The target was LRR-7030, from the gambiae species complex.

Target sequence: MATVSFAYNRLKTVDFCQWEQVTNLTFISFLSNELTSVPNCINRLTNLTAVSFMSNQLNSVTMDAFADMDNLTSLYLSYNNIRSITVHEGRYPKQLQQLFLRGNKHKCDNHLFGQPFCSVDIDFKPSSRTSDWSRNENALKRQLSIIV

Starting minibinder: MTLEEAKERQKERKEEFPGKFFVIFKNNGDYMVGMLDSEEDVEFAREKYEAYKRGESSFYVDPELFEEFLEENE

Predicted starting complex, target first:
């Protein structure tokens, strides 16, 4: 229902732990800031369906930060400095359908489940079952912590 | 950003996008300029401001700056 953009603010850190839970926000953008970490307590914004950290300075991401965000379907992490994404069992946004990773610094090392992993967008939709990725969708969510 | 930087940024963004709403938010001792696309977004900010005035919550924006925002965007 409600959207907000904090694009181009030169933000280095953001902290939502002092925010009262905001049930109306469905999209928030931090496009083109200087964030080095995912904002603390962003998962208090439980109605978010999408959040963008595009063009920041993130080095690593732990999906725990988005745990319990049961409406989150899209996460934009493109054009950061991400070298690793960690996924702990049960500690991730369970409805996530798209993870945008283009333009990060992971190396395209060895194959993961027979697929090369590079800084690429990942689609978890069932209709994308024409590749090995679709056969390993749930396993891929668990294995994201070993990518990069 | 500082408050002075945020006020300058707010003016700059309003000139670029005169049909959008730009509100200054507090964030842990700093300020940031949020773009609000709709009256629903503005209503959210107003609800937080009214709760602050009643002593029921903190408010993320300087109250005087938010009052100025409301007057300018009637």
């Amino acid at each position: 229902m409600a959207t907000v953009s904090f694009a181009y603010n030169r933000l280095k850190t953001v902290d939502f732990c002092q925010w009262e839970q905001v049930t109306n926000l469905t999209f928030i953008s931090f496009l083109s800031n200087e964030l080095t970490s995912v904002p603390n307590c962003i998962n208090r914004l439980t109605n978010l369906t999408a959040v963008s950290f595009m063009s920041n300075q993130l080095n690593s991401v732990t999906m725990d930060a988005f745990a319990d965000m049961d409406n989150l379907t899209s996460l934009y992490l493109s054009y950061n400095n991400i070298r690793s994404i960690t996924v702990h069992e049960g500690r991730y946004p369970k409805q996530l359908q798209q993870l945008f990773l283009r333009g990060n610094k992971h190396k395209c090392d060895n194959h993961l489940f027979g697929q090369p992993f590079c800084s690429v967008d990942i689609d978890f939709k069932p209709s994308s079952r024409t590749s090995d990725w679709s056969r390993n969708e749930n396993a891929l969510k668990r294995q994201l912590s070993i990518i990069v | 950003m500082t408050l002075e930087e945020a006020k300058e940024r707010q003016k700059e963004r309003k000139e670029e996008f005169p049909g959008k709403f730009f509100v200054i938010f507090k964030n842990n001792g700093d300020y940031m300029v949020g773009m609000l696309d709709s009256e629903e977004d503005v209503e959210f900010a107003r609800e937080k401001y009214e709760a602050y005035k009643r002593g029921e919550s903190s408010f993320y924006v300087d109250p005087e700056l938010f009052e100025e925002f409301l007057e300018e965007n009637e």

All structures and binding outcomes here came from computed predictions, not from measurements.

## Variant 1: position 41

The first replacement was D to E at position 41, in the binder's second helix. The starting design had no reliable placement on the target, so D41 had no known partners. The variant scored about level with it. A slightly longer acidic side chain left the placement unresolved, and D41 stayed.

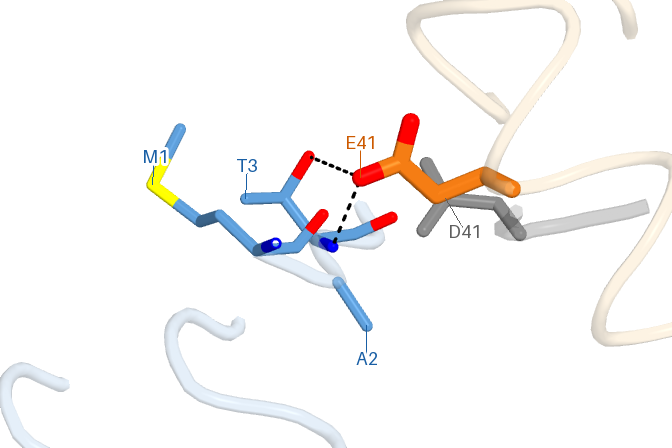
D to E at position 41 near target M1, A2 and T3, with the old side chain gray, the new one orange and target residues blue. Here and below, any dashes link polar atoms that lie close in one sampled model; a bond that most other predictions lack is treated as absent in the text.

## Variant 2: position 33

Next came V to P at position 33, in the second strand, again with no dependable contacts to start from. This variant scored far above the start and became the parent sequence. P33 lay against target N9 and hydrogen-bonded to it through the backbone. Proline restricts backbone motion and may have held the strand in a shape suited to docking.

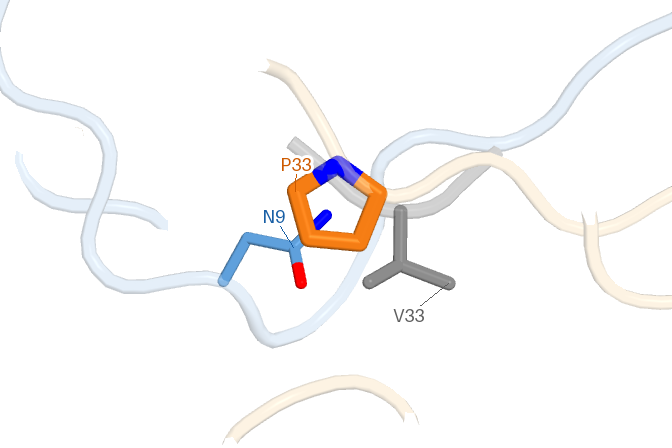
V to P at position 33, beside target N9.

## Variant 3: position 60

Y to P at position 60 changed a loop residue that rested on target W19 and hydrogen-bonded to the backbone of target E20. The variant was predicted to bind worse. Proline still met W19 but lacked tyrosine's hydrogen bond, and the bonds from binder S58 to E20 and binder D41 to target T3 also disappeared. These losses probably mattered in this pose.

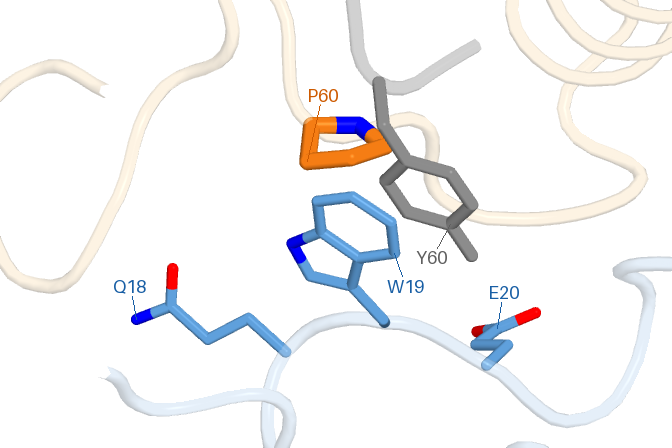
Y to P at position 60, with target Q18, W19 and E20.

## Variant 4: positions 13, 17 and 40

This variant combined R to F at position 13, F to L at position 17 and E to M at position 40. R13, in the first helix, had hydrogen-bonded to target N9 and the backbone of S5 and A7. Loop residue F17 had leaned on target Y8, while E40, in the second helix, grazed target M1.

The combination underperformed in silico. F13 packed against target Y8 and N9, and M40 against target M1, but L17 made no lasting contact. Losing arginine's hydrogen bonds may have hurt, though no replacement was tested alone.

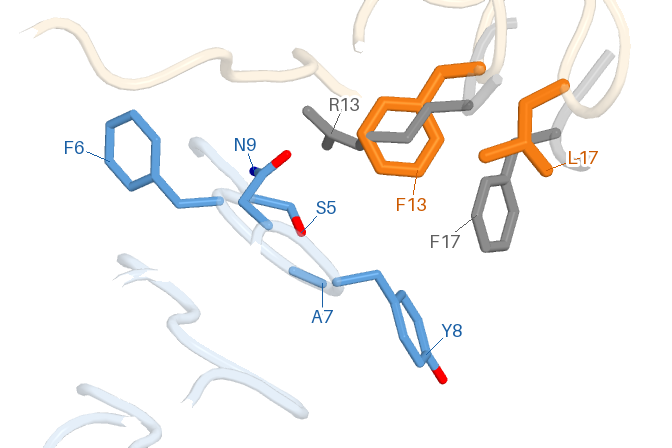
R to F at position 13 and F to L at position 17, with target S5 through N9.

## Variant 5: position 60

Y to G at position 60 removed the ring that sat on target W19, in a loop also bonded to target E20. It scored below the parent sequence. Glycine only brushed W19, and the hydrogen bond was gone. Lost packing and a floppier loop were both plausible causes.

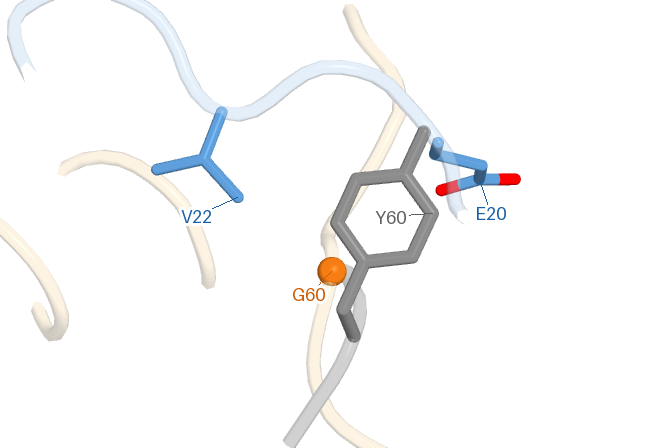
Y to G at position 60 near target E20 and V22, with the old binder overlaid on the new pose.

## Variant 6: positions 31, 37 and 60

The replacements were Y to H at position 31, D to V at position 37 and Y to F at position 60. Strand residue Y31 and loop residue D37 had only skimmed target L11 and T3, respectively, while Y60 engaged target W19 and E20.

Together they were predicted to impair binding. V37 settled on target T3, F60 shifted to target V22, and H31 had no stable partner. Binder M32 and L36 lost their packing on target L11 and V4, a possible cost that could not be traced to one replacement.

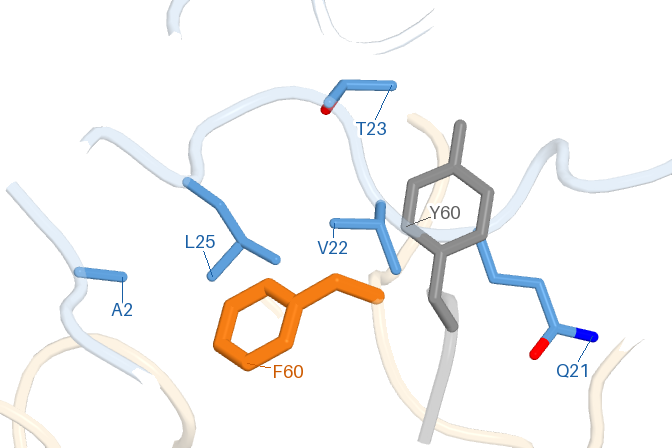
Y to F at position 60 near target Q21, V22 and T23, with the old binder overlaid on the new pose.

## Variant 7: position 45

A to L at position 45 enlarged a second-helix residue with no persistent target contact. The variant outperformed the parent sequence by a wide margin in silico and took its place.

L45 made no persistent contact either. However, binder N27 gained a hydrogen bond to the backbone of target T13, N28 met target D15, and M32 reached target F16. Binder R9 also moved away from the similarly charged target R10. Leucine may have acted indirectly, adjusting the binder's internal packing and how its strands met the target.

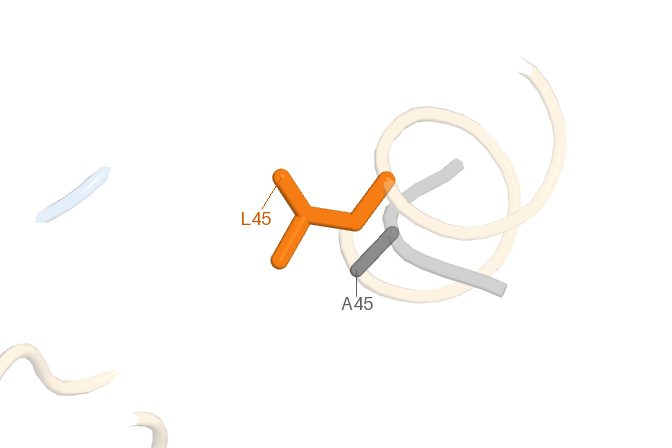
A to L at position 45, with no target residue close enough to show.

## Variant 8: position 9

R to M at position 9 replaced a first-helix residue that packed on target Y8 and hydrogen-bonded to its backbone and to target N9. Predicted binding was essentially unchanged, so R9 remained. Methionine rested on N9, while binder R13 picked up a bond to the Y8 backbone, perhaps compensating.

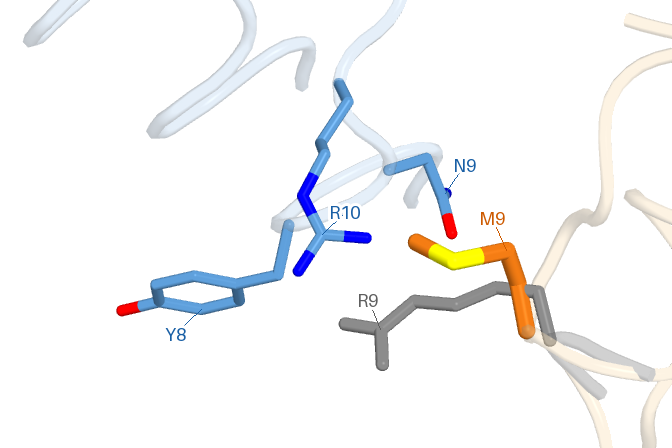
R to M at position 9, with target Y8, N9 and R10.

## Variant 9: position 48

K to F at position 48 altered a second-helix residue in faint contact with target Q21. The result scored far below the parent sequence. F48 merely grazed target N24, while binder N27 lost target T13 and M32 lost target F16. The local contacts explained little, although the rigid ring may have shifted the pose.

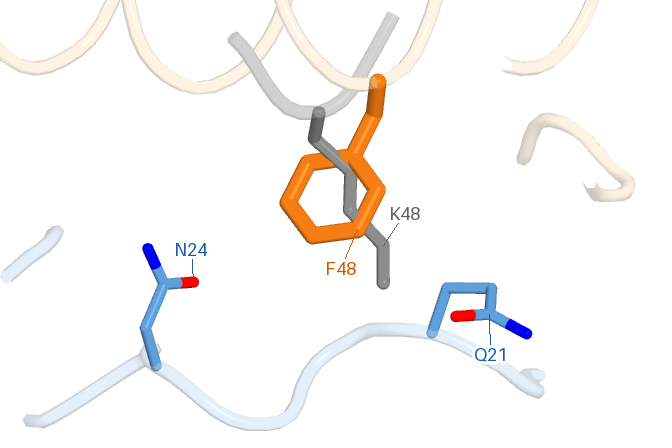
K to F at position 48, near target Q21 and N24.

## Variant 10: positions 1, 32 and 60

This variant carried M to Q at position 1, M to F at position 32 and Y to L at position 60. The binder's M1 had touched target N9, and Y60 lay on target W19 and V22. M32, in the second strand, filled a hydrophobic patch formed by target F6, L11, V14, F16 and W19.

It was predicted to bind much worse, and no reliable pose remained. Phenylalanine may have fitted the patch less well than flexible methionine, but the other replacements could also have been responsible.

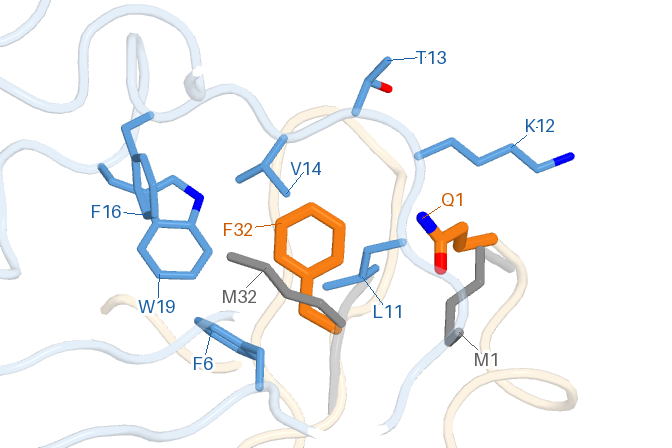
M to F at position 32 and M to Q at position 1, with target residues including F6, L11, V14, F16 and W19.

## Variant 11: position 25

F to L at position 25 shrank a first-strand residue nestled against target V4, F6 and W19. The variant underperformed badly in silico. Leucine kept F6 and W19 but missed V4, and the contacts from binder N27, N28 and M32 to target T13, D15 and F16 vanished. The larger ring probably helped seat both strands.

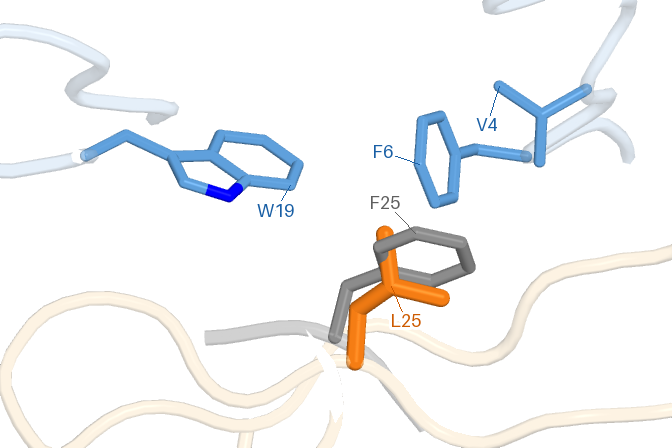
F to L at position 25, with target V4, F6 and W19.

## Variant 12: position 60

Y to P at position 60 was tried again, now with L45 present and the tyrosine resting on target W19 and V22. It was predicted to improve binding and was carried forward.

Proline preserved both contacts, while binder K48 gained packing on target V22 and S58 bonded to the backbone of target E20. Unlike in variant 3, tyrosine had no hydrogen bond to E20 to give up, so a stiffer loop may have come at little cost.

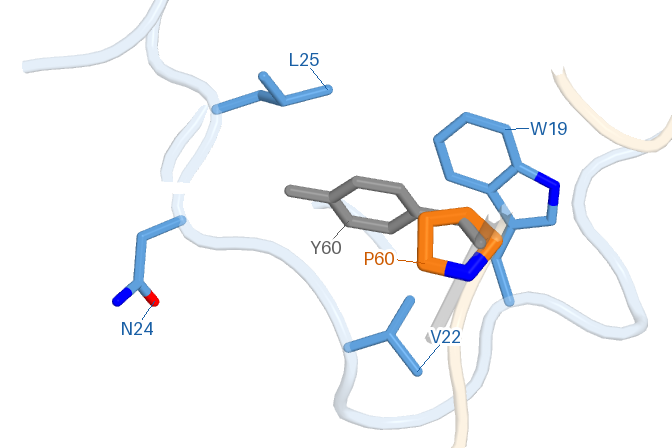
Y to P at position 60, with target W19, V22, N24 and L25.

## Variant 13: positions 44, 58 and 74

Here the replacements were F to L at position 44, S to K at position 58 and E to Q at position 74. F44, in the second helix, had covered target A2, T23, N24 and L25. Loop residue S58 had bonded to the target E20 backbone, and terminal E74 had no regular partner.

The variant scored above the parent sequence and succeeded it. L44 packed on target M1, as did binder F25 and L36. K58 formed a salt bridge with target E20, while Q74 stayed clear. Either the packing or the charge pairing could have helped, but their effects were not separated.

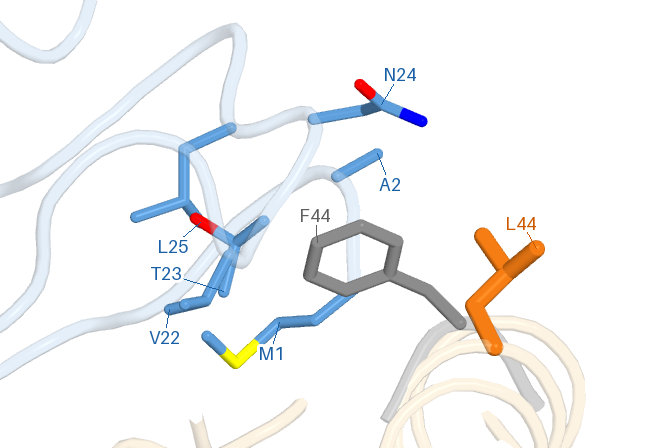
F to L at position 44, with target M1, A2 and V22 through L25.

## Variant 14: position 25

F to L at position 25 was repeated with the ring now touching target M1 as well as V4, F6 and W19. Once more, the variant was predicted to bind far worse. Leucine again lost V4, and binder N27 and N28 let go of target T13 and D15, reinforcing the inference that this site needed phenylalanine's reach.

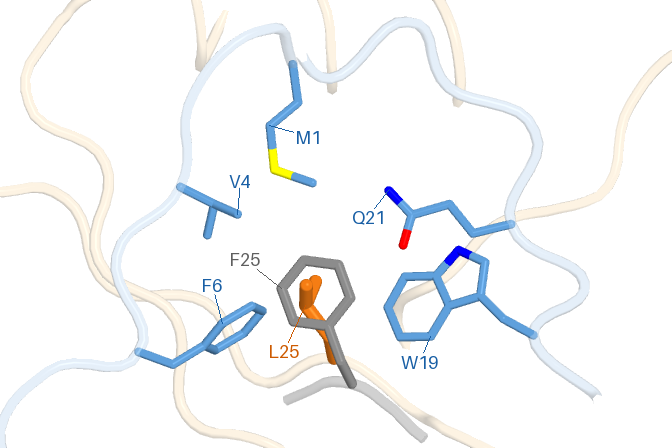
F to L at position 25, with target M1, V4, F6 and W19.

## Variant 15: position 9

R to N at position 9 shortened the side chain that lay on target Y8 and bonded to its backbone. It scored on a par with the parent sequence, which was retained. The asparagine bonded to the backbone of target N9, and binder R13 again stepped in at Y8. The binder's K58 salt bridge was lost without an evident net penalty.

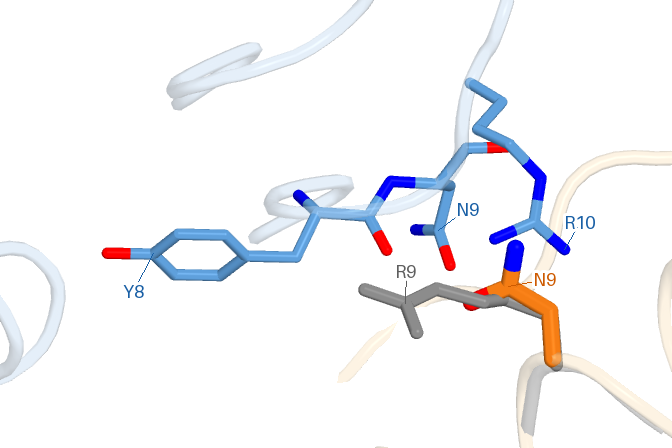
R to N at position 9 near target Y8, N9 and R10, with the old binder overlaid on the new pose.

## Variant 16: position 34

G to A at position 34 added a methyl group where the second strand passed lightly over target V4, S5 and F6. This was predicted to impair binding severely. Alanine pressed on F6, while binder N27 and N28 lost target T13 and D15. Even this small side chain may have wedged the surfaces apart.

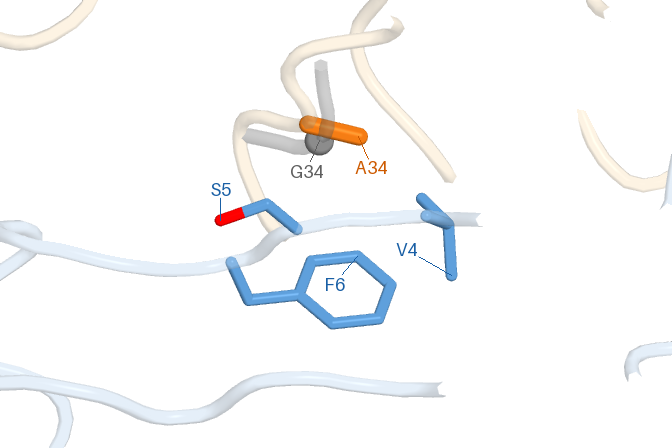
G to A at position 34, with target V4, S5 and F6.

## Variant 17: position 32

M to T at position 32 changed the residue spanning target F6, L11, V14, F16 and W19. The variant scored well below the parent sequence, a large drop. Threonine reached only F6 and L11, and binder K26 and N27 lost hydrogen bonds to target W19 and T13. It was probably too short and polar for this patch.

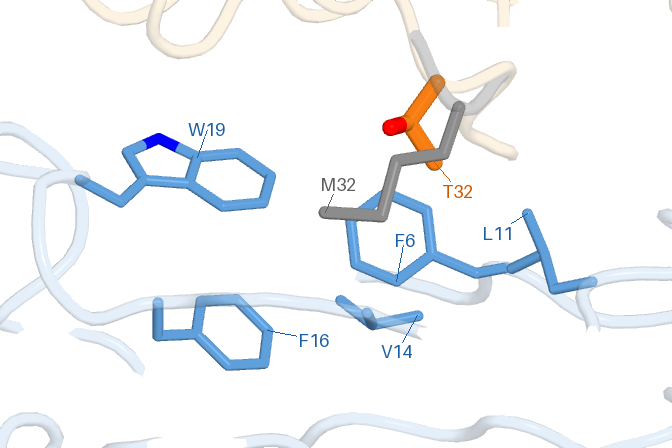
M to T at position 32, with target F6, L11, V14, F16 and W19.

## What the predictions favored

Variant 13 was the best design overall, scoring far above the start with a confidently modelled interface. It carried P33, L44, L45, K58, P60 and Q74.

Final sequence: MTLEEAKERQKERKEEFPGKFFVIFKNNGDYMPGMLDSEEDVELLREKYEAYKRGESKFPVDPELFEEFLEENQ

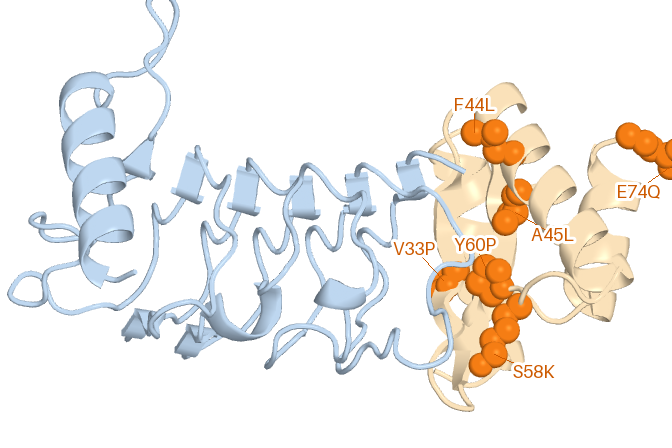
The final complex, with the target pale blue, the binder pale orange and side chains that differ from the start as orange spheres.

The predictions favored a hydrophobic center on the binder: phenylalanine at 25 over target V4, F6 and W19, and methionine at 32 reaching across to target V14 and F16. Beside these, they preferred proline at 33 against target N9 and glycine at 34, while M35 paired its backbone with target S5. Hydrogen bonds from binder N27 to the backbone of target T13 and D15 marked the final pose, and the T13 bond repeatedly vanished in poorly scoring variants.

Around that center, the favored design gathered leucines at 36, 44 and 45 on target M1 and placed lysine at 58 by target E20. Proline at 60 suited target W19 and V22, but helped only after L45 was present. Position 9 tolerated both polar and nonpolar replacements. The predictions argued against shrinking 25 or 32, adding a side chain at 34, or exchanging the lysine at 48 for an aromatic ring.